The binder covers a patch of a glutaredoxin family protein from Candidatus Saccharibacteria. This surface includes a loop tryptophan, the start of a neighbouring helix, a short strand, and several nonpolar side chains bordered by acidic ones.

Target sequence: MDDQTSHRDDQNNQDDQDNQVIIYSAAWCAYCKTEKEYLDKLGVKYTVRDIDEDEGAMDELLAKVGDKSSSIPVTDIDGVIIRGFNRTKIDAALKEKGLIG

Starting minibinder, 93 residues: QSEKEKKLEKQLEEYAKKYGMDYELEKNKDGNYLAMMFRRPKSKSIGLAIYDIKEDKLYLELLFKEDVKLISSDGKSFTFEDKKGNKITIYRQ

In silico complex, binder last:
């Protein structure tokens, strides 16, 4: 995450883009790995919140889904909350938010 | 306990130790799925992974805010029960 400090069109640092996409993940989560690989292929930058390592990440995930339980990954694309690795919904949200063409 | 299950239990134990969690394994009624559960001793929250024994792969990853028990499953859903007897059904994503 270093080098991402500005929301200009410059490719050097894109903290704002990283904050636009958050993946709630765990090391035991195979679909979380698949989603990260998919977003990497698309060139989409994202922040990972690890529910086992990052304090507060699980509570934050559950608050965003508004539920006592959820599948994982959970992806927050600039306010659009997607449960599980659902490529159709992820693609639609990325297009809506202008993160892919 | 099959060799596949022994391998998974070892992986589960190693992960639980790394993060200071308790773990348990529970098969569904038909023996087709293995629930691998991680519990934090101080928290009520559970991380859960469902392993498909026949296909030999992790199938479904779930989170629960409170302690639950797997009570049934079929090819598309899993039903859990909390301490109060409330049932929670999770469908494949």
């Amino acid at each position: 995450m270093d080098d991402q400090t500005s929301h200009r069109d410059d490719q050097n640092n894109q903290d704002d883009q990283d904050n636009q996409v958050i993946i709630y993940s765990a090391a035991w989560c195979a679909y979380c790995k698949t989603e990260k690989e998919y977003l990497d292929k698309l060139g989409v930058k994202y922040t990972v919140r690890d529910i086992d390592e990052d304090e507060g990440a699980m509570d934050e995930l559950l608050a965003k889904v508004g539920d006592k339980s959820s599948s994982i990954p959970v992806t927050d694309i600039d306010g659009v909350i997607i449960r599980g690795f659902n490529r159709t919904k992820i693609d639609a949200a990325l297009k809506e938010k202008g993160l892919i063409g | 306990q099959s060799e596949k299950e022994k391998k998974l239990e070892k992986q589960l134990e190693e992960y639980a130790k790394k993060y200071g969690m308790d773990y348990e394994l529970e098969k569904n009624k038909d023996g087709n799925y293995l629930a691998m559960m991680f519990r934090r001793p101080k928290s009520k929250s559970i991380g859960l992974a469902i392993y498909d024994i026949k296909e030999d792969k992790l199938y479904l990853e779930l989170l629960f805010k409170e302690d639950v028990k797997l009570i049934s499953s079929d090819g598309k859903s899993f039903t859990f029960e909390d301490k109060k007897g409330n049932k929670i059904t999770i469908y494949r994503q």

At the start, the binder's fourth strand and the loop after it make backbone hydrogen bonds to target Lys68, Ser70 and Ile72. Its first helix and second strand meet target Trp28 and Asp52. All structures and outcomes here come from computation, and none has been measured. Each mutant is built on and compared with the reference, meaning the best design so far, and every substitution is in the binder.

## Mutant 1: E61V and I90L

Binder Glu61, on strand 4, rests against target Trp28 and Cys29 and hydrogen-bonds to the backbone of Ala30. Binder Ile90, on strand 7, only grazes target Ser69.

Predicted affinity falls, and the starting design remains the reference. The mutant cannot be placed reliably on the target. Valine has no way to make glutamate's side-chain hydrogen bond, a plausible cost, though I90L may contribute.

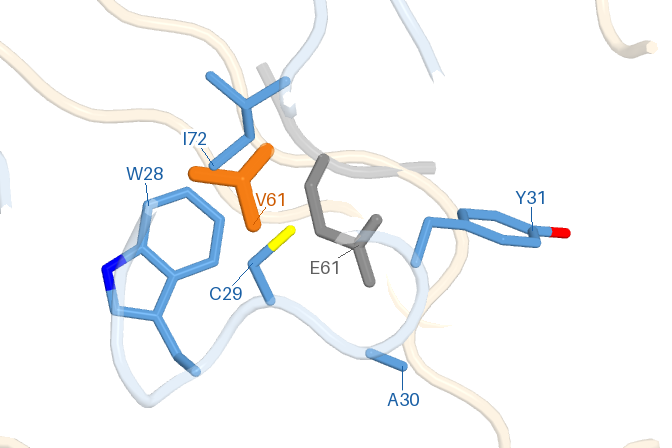
E61V laid onto the earlier design's pose near target Trp28, Cys29 and Ala30, with the old side chain gray, the new one orange and target residues blue. Here and below, any dashes link polar atoms that lie close in one sampled model; the text goes by what most predictions agree on, which may be fewer bonds.

## Mutant 2: G47A and F64L

Binder Gly47, on strand 3, brushes target Trp28, while binder Phe64, on strand 4, lies against target Ser69.

The mutant ranks about level with the reference and is set aside. Its modelled position is uncertain, so contacts cannot explain the result.

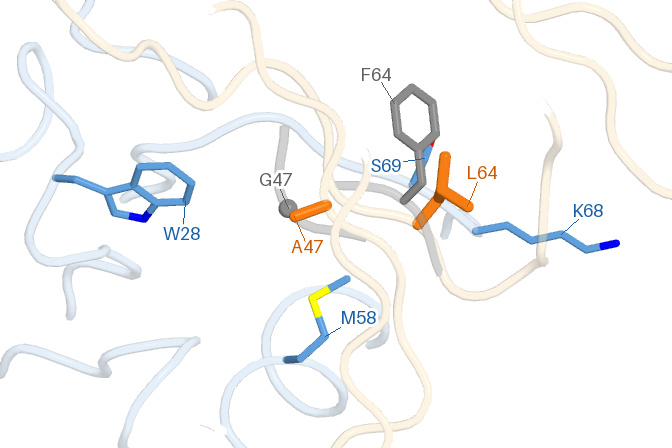
F64L and G47A with target Trp28, Met58, Lys68 and Ser69.

## Mutant 3: F38W, E61M and I88Q

Binder Phe38, on strand 2, leans on target Trp28, and binder Glu61 bonds to the backbone of target Ala30. On strand 7, binder Ile88 just reaches target Ser69.

By the model, this mutant is less likely to bind, and the reference stands. No dependable pose emerges. Glu61 again gives way to a nonpolar residue, which may matter, but the three effects cannot be separated.

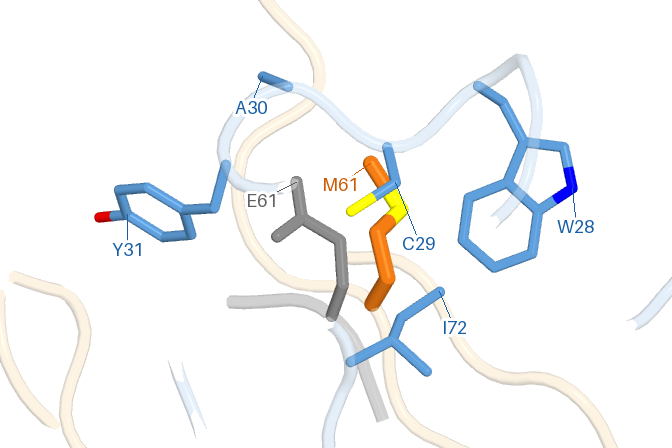
E61M beside target Trp28, Cys29, Ala30, Tyr31 and Ile72.

## Mutant 4: F38L

Binder Phe38, whose ring sits against target Trp28, is now changed alone.

Predicted affinity rises, and F38L enters the reference. Leu38 contacts the same tryptophan, so the gain may come from a smaller nonpolar side chain fitting more comfortably against the bulky indole ring.

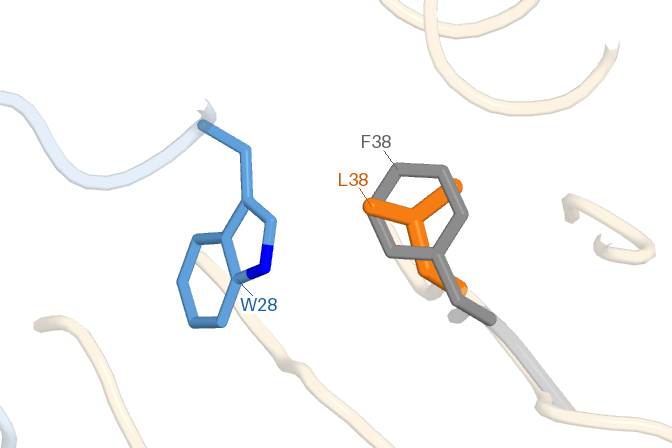
F38L next to target Trp28.

## Mutant 5: L62A

Binder Leu62 lies on strand 4 against target Ser71, between two binder residues that hydrogen-bond to the target's backbone.

The mutant ranks far better and becomes the reference. Ala62 makes only light contact with target Trp28, Ser70, Ser71 and Ile72, while binder Ser45 regains packing with target Met58. Leucine probably crowds the paired strands, and a methyl group lets them settle together.

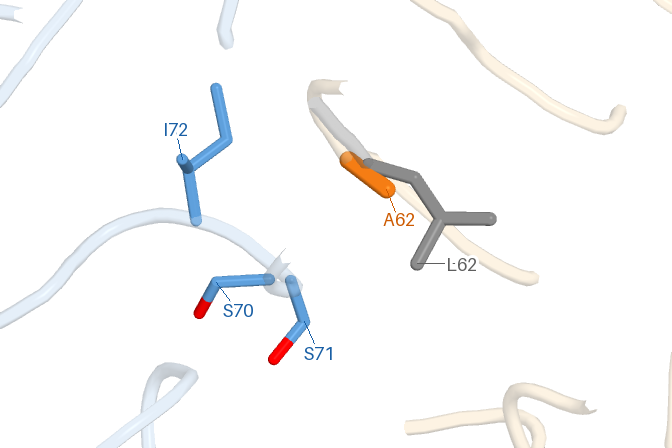
L62A opposite target Ser70, Ser71 and Ile72.

## Mutant 6: K65Y and Q93Y

Both positions are in binder loops. Lys65 forms a salt bridge with target Asp59 and contacts target Leu62 and Lys68. Gln93 rests on target Tyr31 and bonds to the backbone of target Ile72.

Predicted affinity falls sharply, so neither substitution is kept. The model finds no trustworthy placement. Tyrosine lacks the charge for a salt bridge, though losing Gln93 could matter as much.

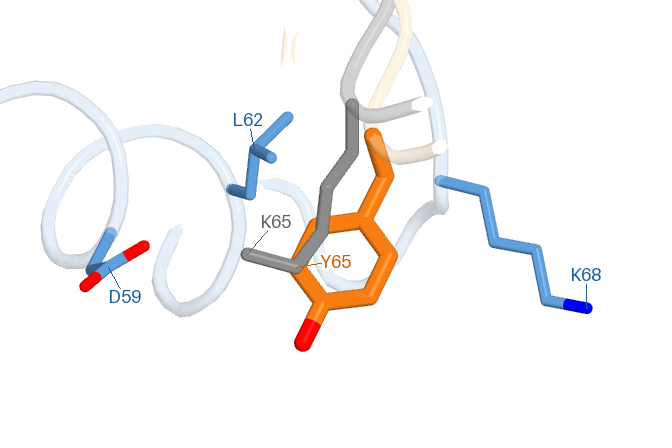
K65Y near target Asp59, Leu62 and Lys68.

## Mutant 7: R40N and K65R

Binder Arg40, on strand 2, packs against target Asp52 and pairs with its charge. Binder Lys65 pairs with target Asp59.

The model makes this mutant more likely to bind, and both substitutions carry forward. Asn40 hydrogen-bonds to target Asp52, and Arg65 preserves the lysine's contacts. Binder Leu63 gains contact with target Trp28 but leaves target Leu61 and Leu62. Either substitution could be responsible, and the gain comes despite a lost salt bridge.

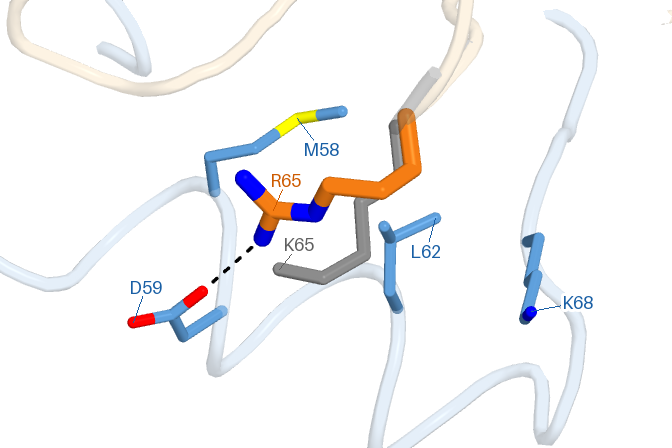
K65R with target Met58, Asp59, Leu62 and Lys68.

## Mutant 8: N40R and L63I

Binder Asn40 bonds to target Asp52. Binder Leu63, on strand 4, nestles among target Trp28, Ile51, Met58 and Ile72.

The pair ranks worse and is dropped. Arg40 restores the salt bridge, and Ile63 keeps leucine's partners while adding target Leu61. These added contacts do not account for the decline.

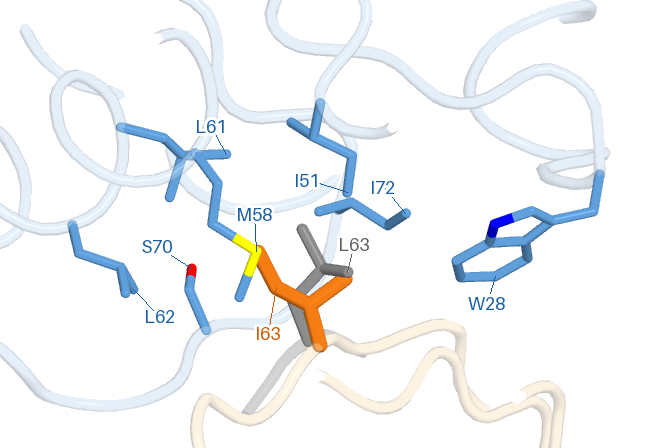
L63I among target Trp28, Ile51, Met58, Leu61 and Ile72.

## Mutant 9: E61L, A62V and L63V

Three neighbours on binder strand 4 change together. Glu61 bonds to the backbone of target Ala30 and Tyr31, Ala62 skims the target strand, and Leu63 sits in the nonpolar pocket around target Ile51 and Met58.

The mutant ranks far worse, leaving the reference unchanged. The backbone pairing survives, and both valines keep broadly similar contacts. Leu61 loses the side-chain hydrogen bonds, however, and binder Leu58 and Gln93 stop packing against target Tyr31, although binder Asp82 gains a salt bridge to target Lys68. A carboxylate suits the exposed backbone NH groups at the start of a helix, so its loss is a likely cause. Crowding by Val62 may add to it.

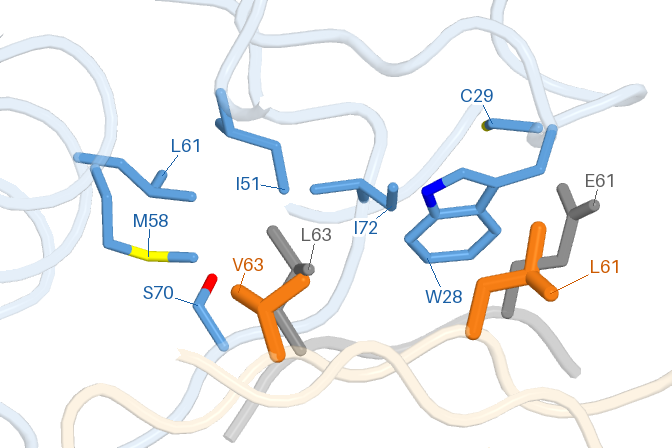
L63V and E61L with target Trp28, Cys29, Ile51, Met58 and Ile72.

## Mutant 10: N40R

Binder Asn40, hydrogen-bonded to target Asp52, returns to arginine with no other change.

Predicted affinity falls, and asparagine stays. Arg40 makes a salt bridge to target Asp52 and a bond to the backbone of target Ile51. The cost of immobilising and desolvating this long, charged side chain may outweigh both. The comparison supports a role for R40N in mutant 7.

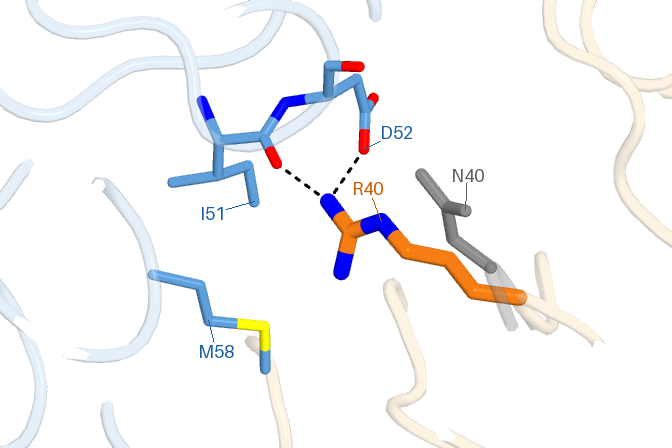
N40R beside target Ile51, Asp52 and Met58.

## Mutant 11: N40R and A49V

Binder Asn40 bonds to target Asp52, whereas binder Ala49, on strand 3, has no consistent contact in the reference.

This mutant is less likely to bind, by the model, and is not retained. Val49 reaches target Trp28, but Arg40 touches target Asp52 without a salt bridge. Binder Tyr15 and Tyr19 gain contacts around target Trp28, while binder Glu61 loses its packing there. Arginine alone could explain the result, leaving valine's effect unclear.

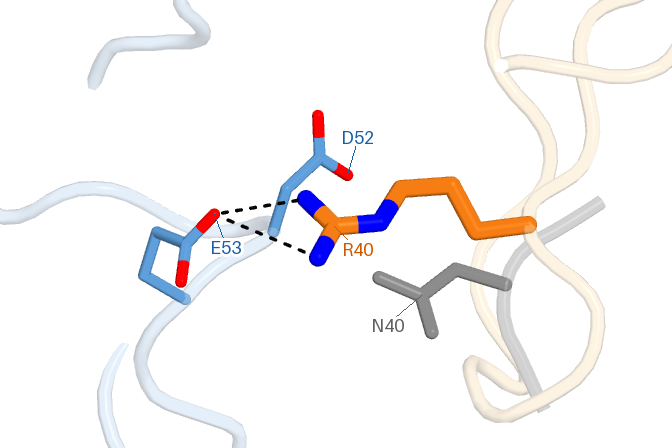
N40R near target Asp52 and Glu53.

## Mutant 12: L38F, S43L and L60A

Binder Leu38 lies against target Trp28. Ser43, in a binder loop, brushes target Ile51, Asp52 and Met58, and Leu60, on binder strand 4, grazes target Tyr31.

The combination ranks worse, so the reference holds. Phe38 still meets target Trp28, Leu43 presses on target Asp52, and Ala60 remains peripheral. Undoing F38L probably hurts, and a nonpolar group beside aspartate may too.

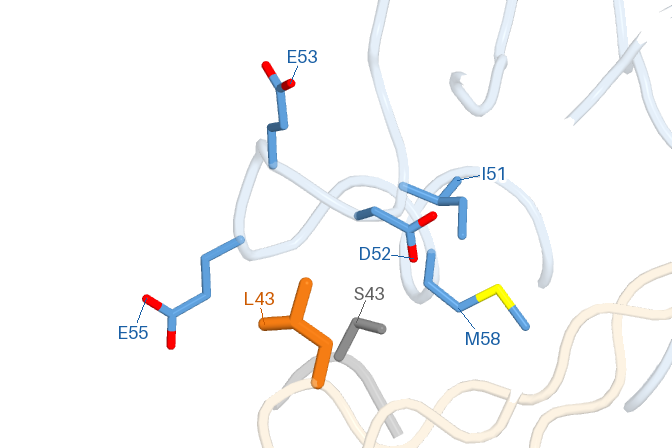
S43L with target Ile51, Asp52, Glu53 and Met58.

## Mutant 13: L63I

Binder Leu63, surrounded by target Trp28, Ile51, Met58 and Ile72, is exchanged for its isomer.

Predicted affinity is essentially unchanged, and the reference keeps leucine. Ile63 holds the same contacts and adds target Leu61, suggesting that the pocket accepts either shape. This points to N40R as the liability in mutant 8.

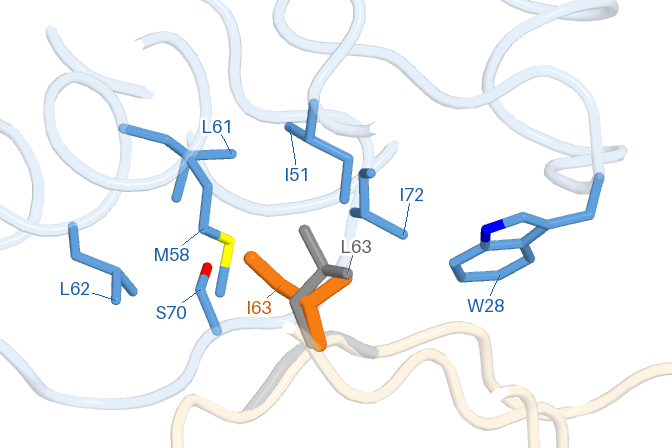
L63I with target Trp28, Ile51, Met58, Leu61 and Ser70.

## Mutant 14: L58I

Binder Leu58, on strand 4, rests against target Tyr31 and hydrogen-bonds to it through the binder's backbone.

The ranking hardly moves, and the substitution is left behind. Ile58 preserves both interactions, presumably because it offers the ring a similar nonpolar surface on the same backbone.

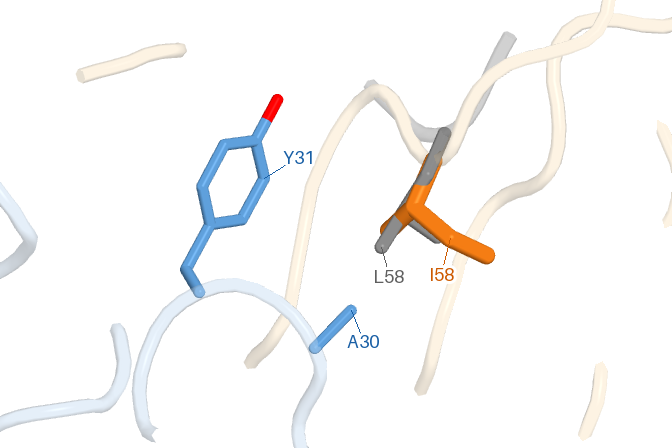
L58I beside target Ala30 and Tyr31.

## Mutant 15: N40I

Binder Asn40 exchanges the amide that bonds to target Asp52 for a branched hydrocarbon.

Predicted affinity falls steeply, and the reference retains asparagine. Ile40 contacts target Trp28 and Asp52 with no hydrogen bond. Binder Glu61 and Leu63 both lose their packing against that tryptophan, though binder Lys42 gains a salt bridge to target Glu53. Isoleucine may shield the aspartate from water without offering a polar partner, while also disturbing nearby packing.

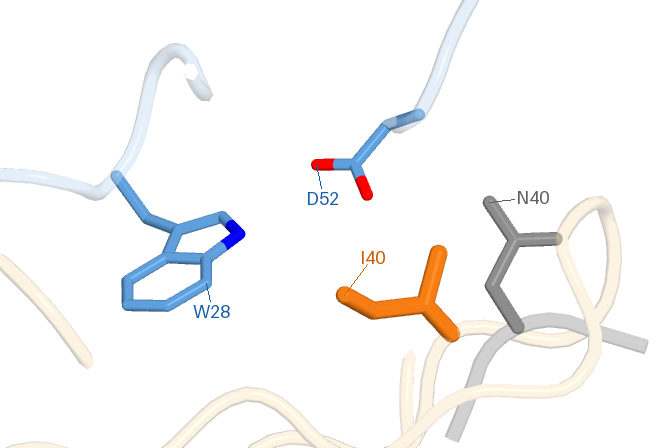
N40I with target Trp28 and Asp52.

## Mutant 16: Y19H, Y59V and L63I

Binder Tyr19, on helix 1, contacts and hydrogen-bonds to target Glu53. On binder strand 4, Tyr59 just reaches target Tyr31, and Leu63 fills the nonpolar pocket.

The mutant ranks better, and all three substitutions join the reference. His19 and Val59 touch the target only lightly, while Ile63 extends to target Leu61 and Leu62. Binder Leu12 now meets target Trp28 and binder Arg65 meets target Met58, but binder Asn40 loses its hydrogen bond. Since L63I alone is neutral, the gain probably involves one or both tyrosine replacements, perhaps through a small shift in how the binder sits.

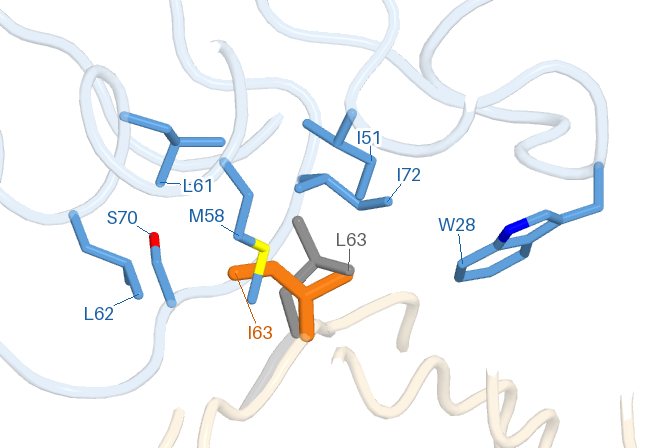
L63I amid target Trp28, Ile51, Met58, Leu61, Leu62 and Ile72.

## Mutant 17: I63V

Binder Ile63 contacts target Trp28, Ile51, Met58, Leu61, Leu62 and Ile72.

By the model, the valine mutant is about as likely to bind, so isoleucine stays. Val63 loses only target Leu62 and keeps the backbone bond to target Ser70. Binder Asn40 recovers its hydrogen bond, while binder Arg65 leaves target Met58. The pocket appears to tolerate a slightly smaller branched side chain.

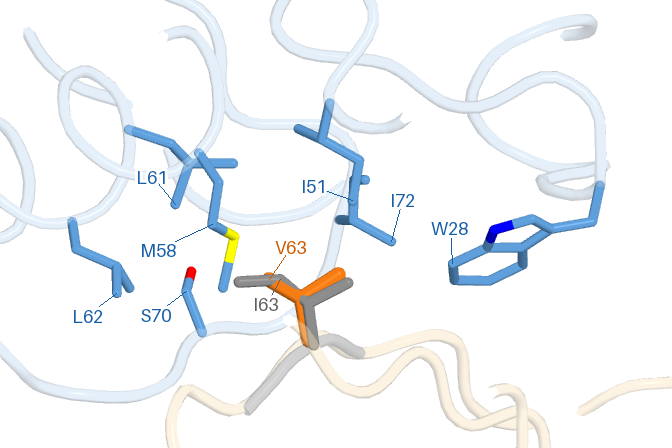
I63V with target Trp28, Ile51, Met58, Leu62 and Ser70.

## What the predictions favor

Mutant 16 is the best design overall and ranks far better than the start. It carries Y19H, F38L, R40N, Y59V, L62A, L63I and K65R.

Final sequence: QSEKEKKLEKQLEEYAKKHGMDYELEKNKDGNYLAMMLRNPKSKSIGLAIYDIKEDKLVLEAIFREDVKLISSDGKSFTFEDKKGNKITIYRQ

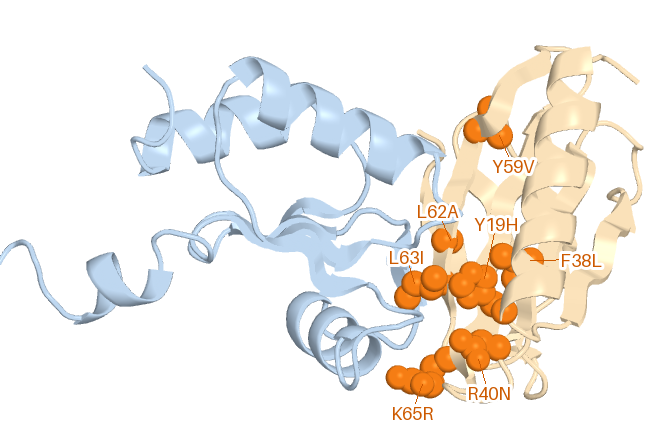
The whole final complex, with the target pale blue, the binder pale orange and side chains that differ from the start as orange spheres.

The final interface is modelled with confidence and centres on binder positions 61, 63 and 65, whose backbones pair with target Ile72, Ser70 and Lys68. The predictions favor glutamate at 61 to cap the target helix, and a positive charge at 65 facing target Asp59, although both positions change only alongside others. Position 62 does much better with alanine than leucine. Position 63 takes a branched nonpolar residue, with leucine, isoleucine and valine ranking similarly.

Around this strand, binder Leu12, Tyr15 and Leu38 cover target Trp28, with leucine preferred to phenylalanine at 38, and binder Leu58 and Gln93 meet target Tyr31. Beside target Asp52, binder position 40 does best with compact, polar asparagine, even though its hydrogen bond comes and goes.

For higher predicted affinity, avoid bulk at binder position 62, aromatic rings at 38, and arginine or isoleucine at 40, and be wary of removing the charge at 61 or 65.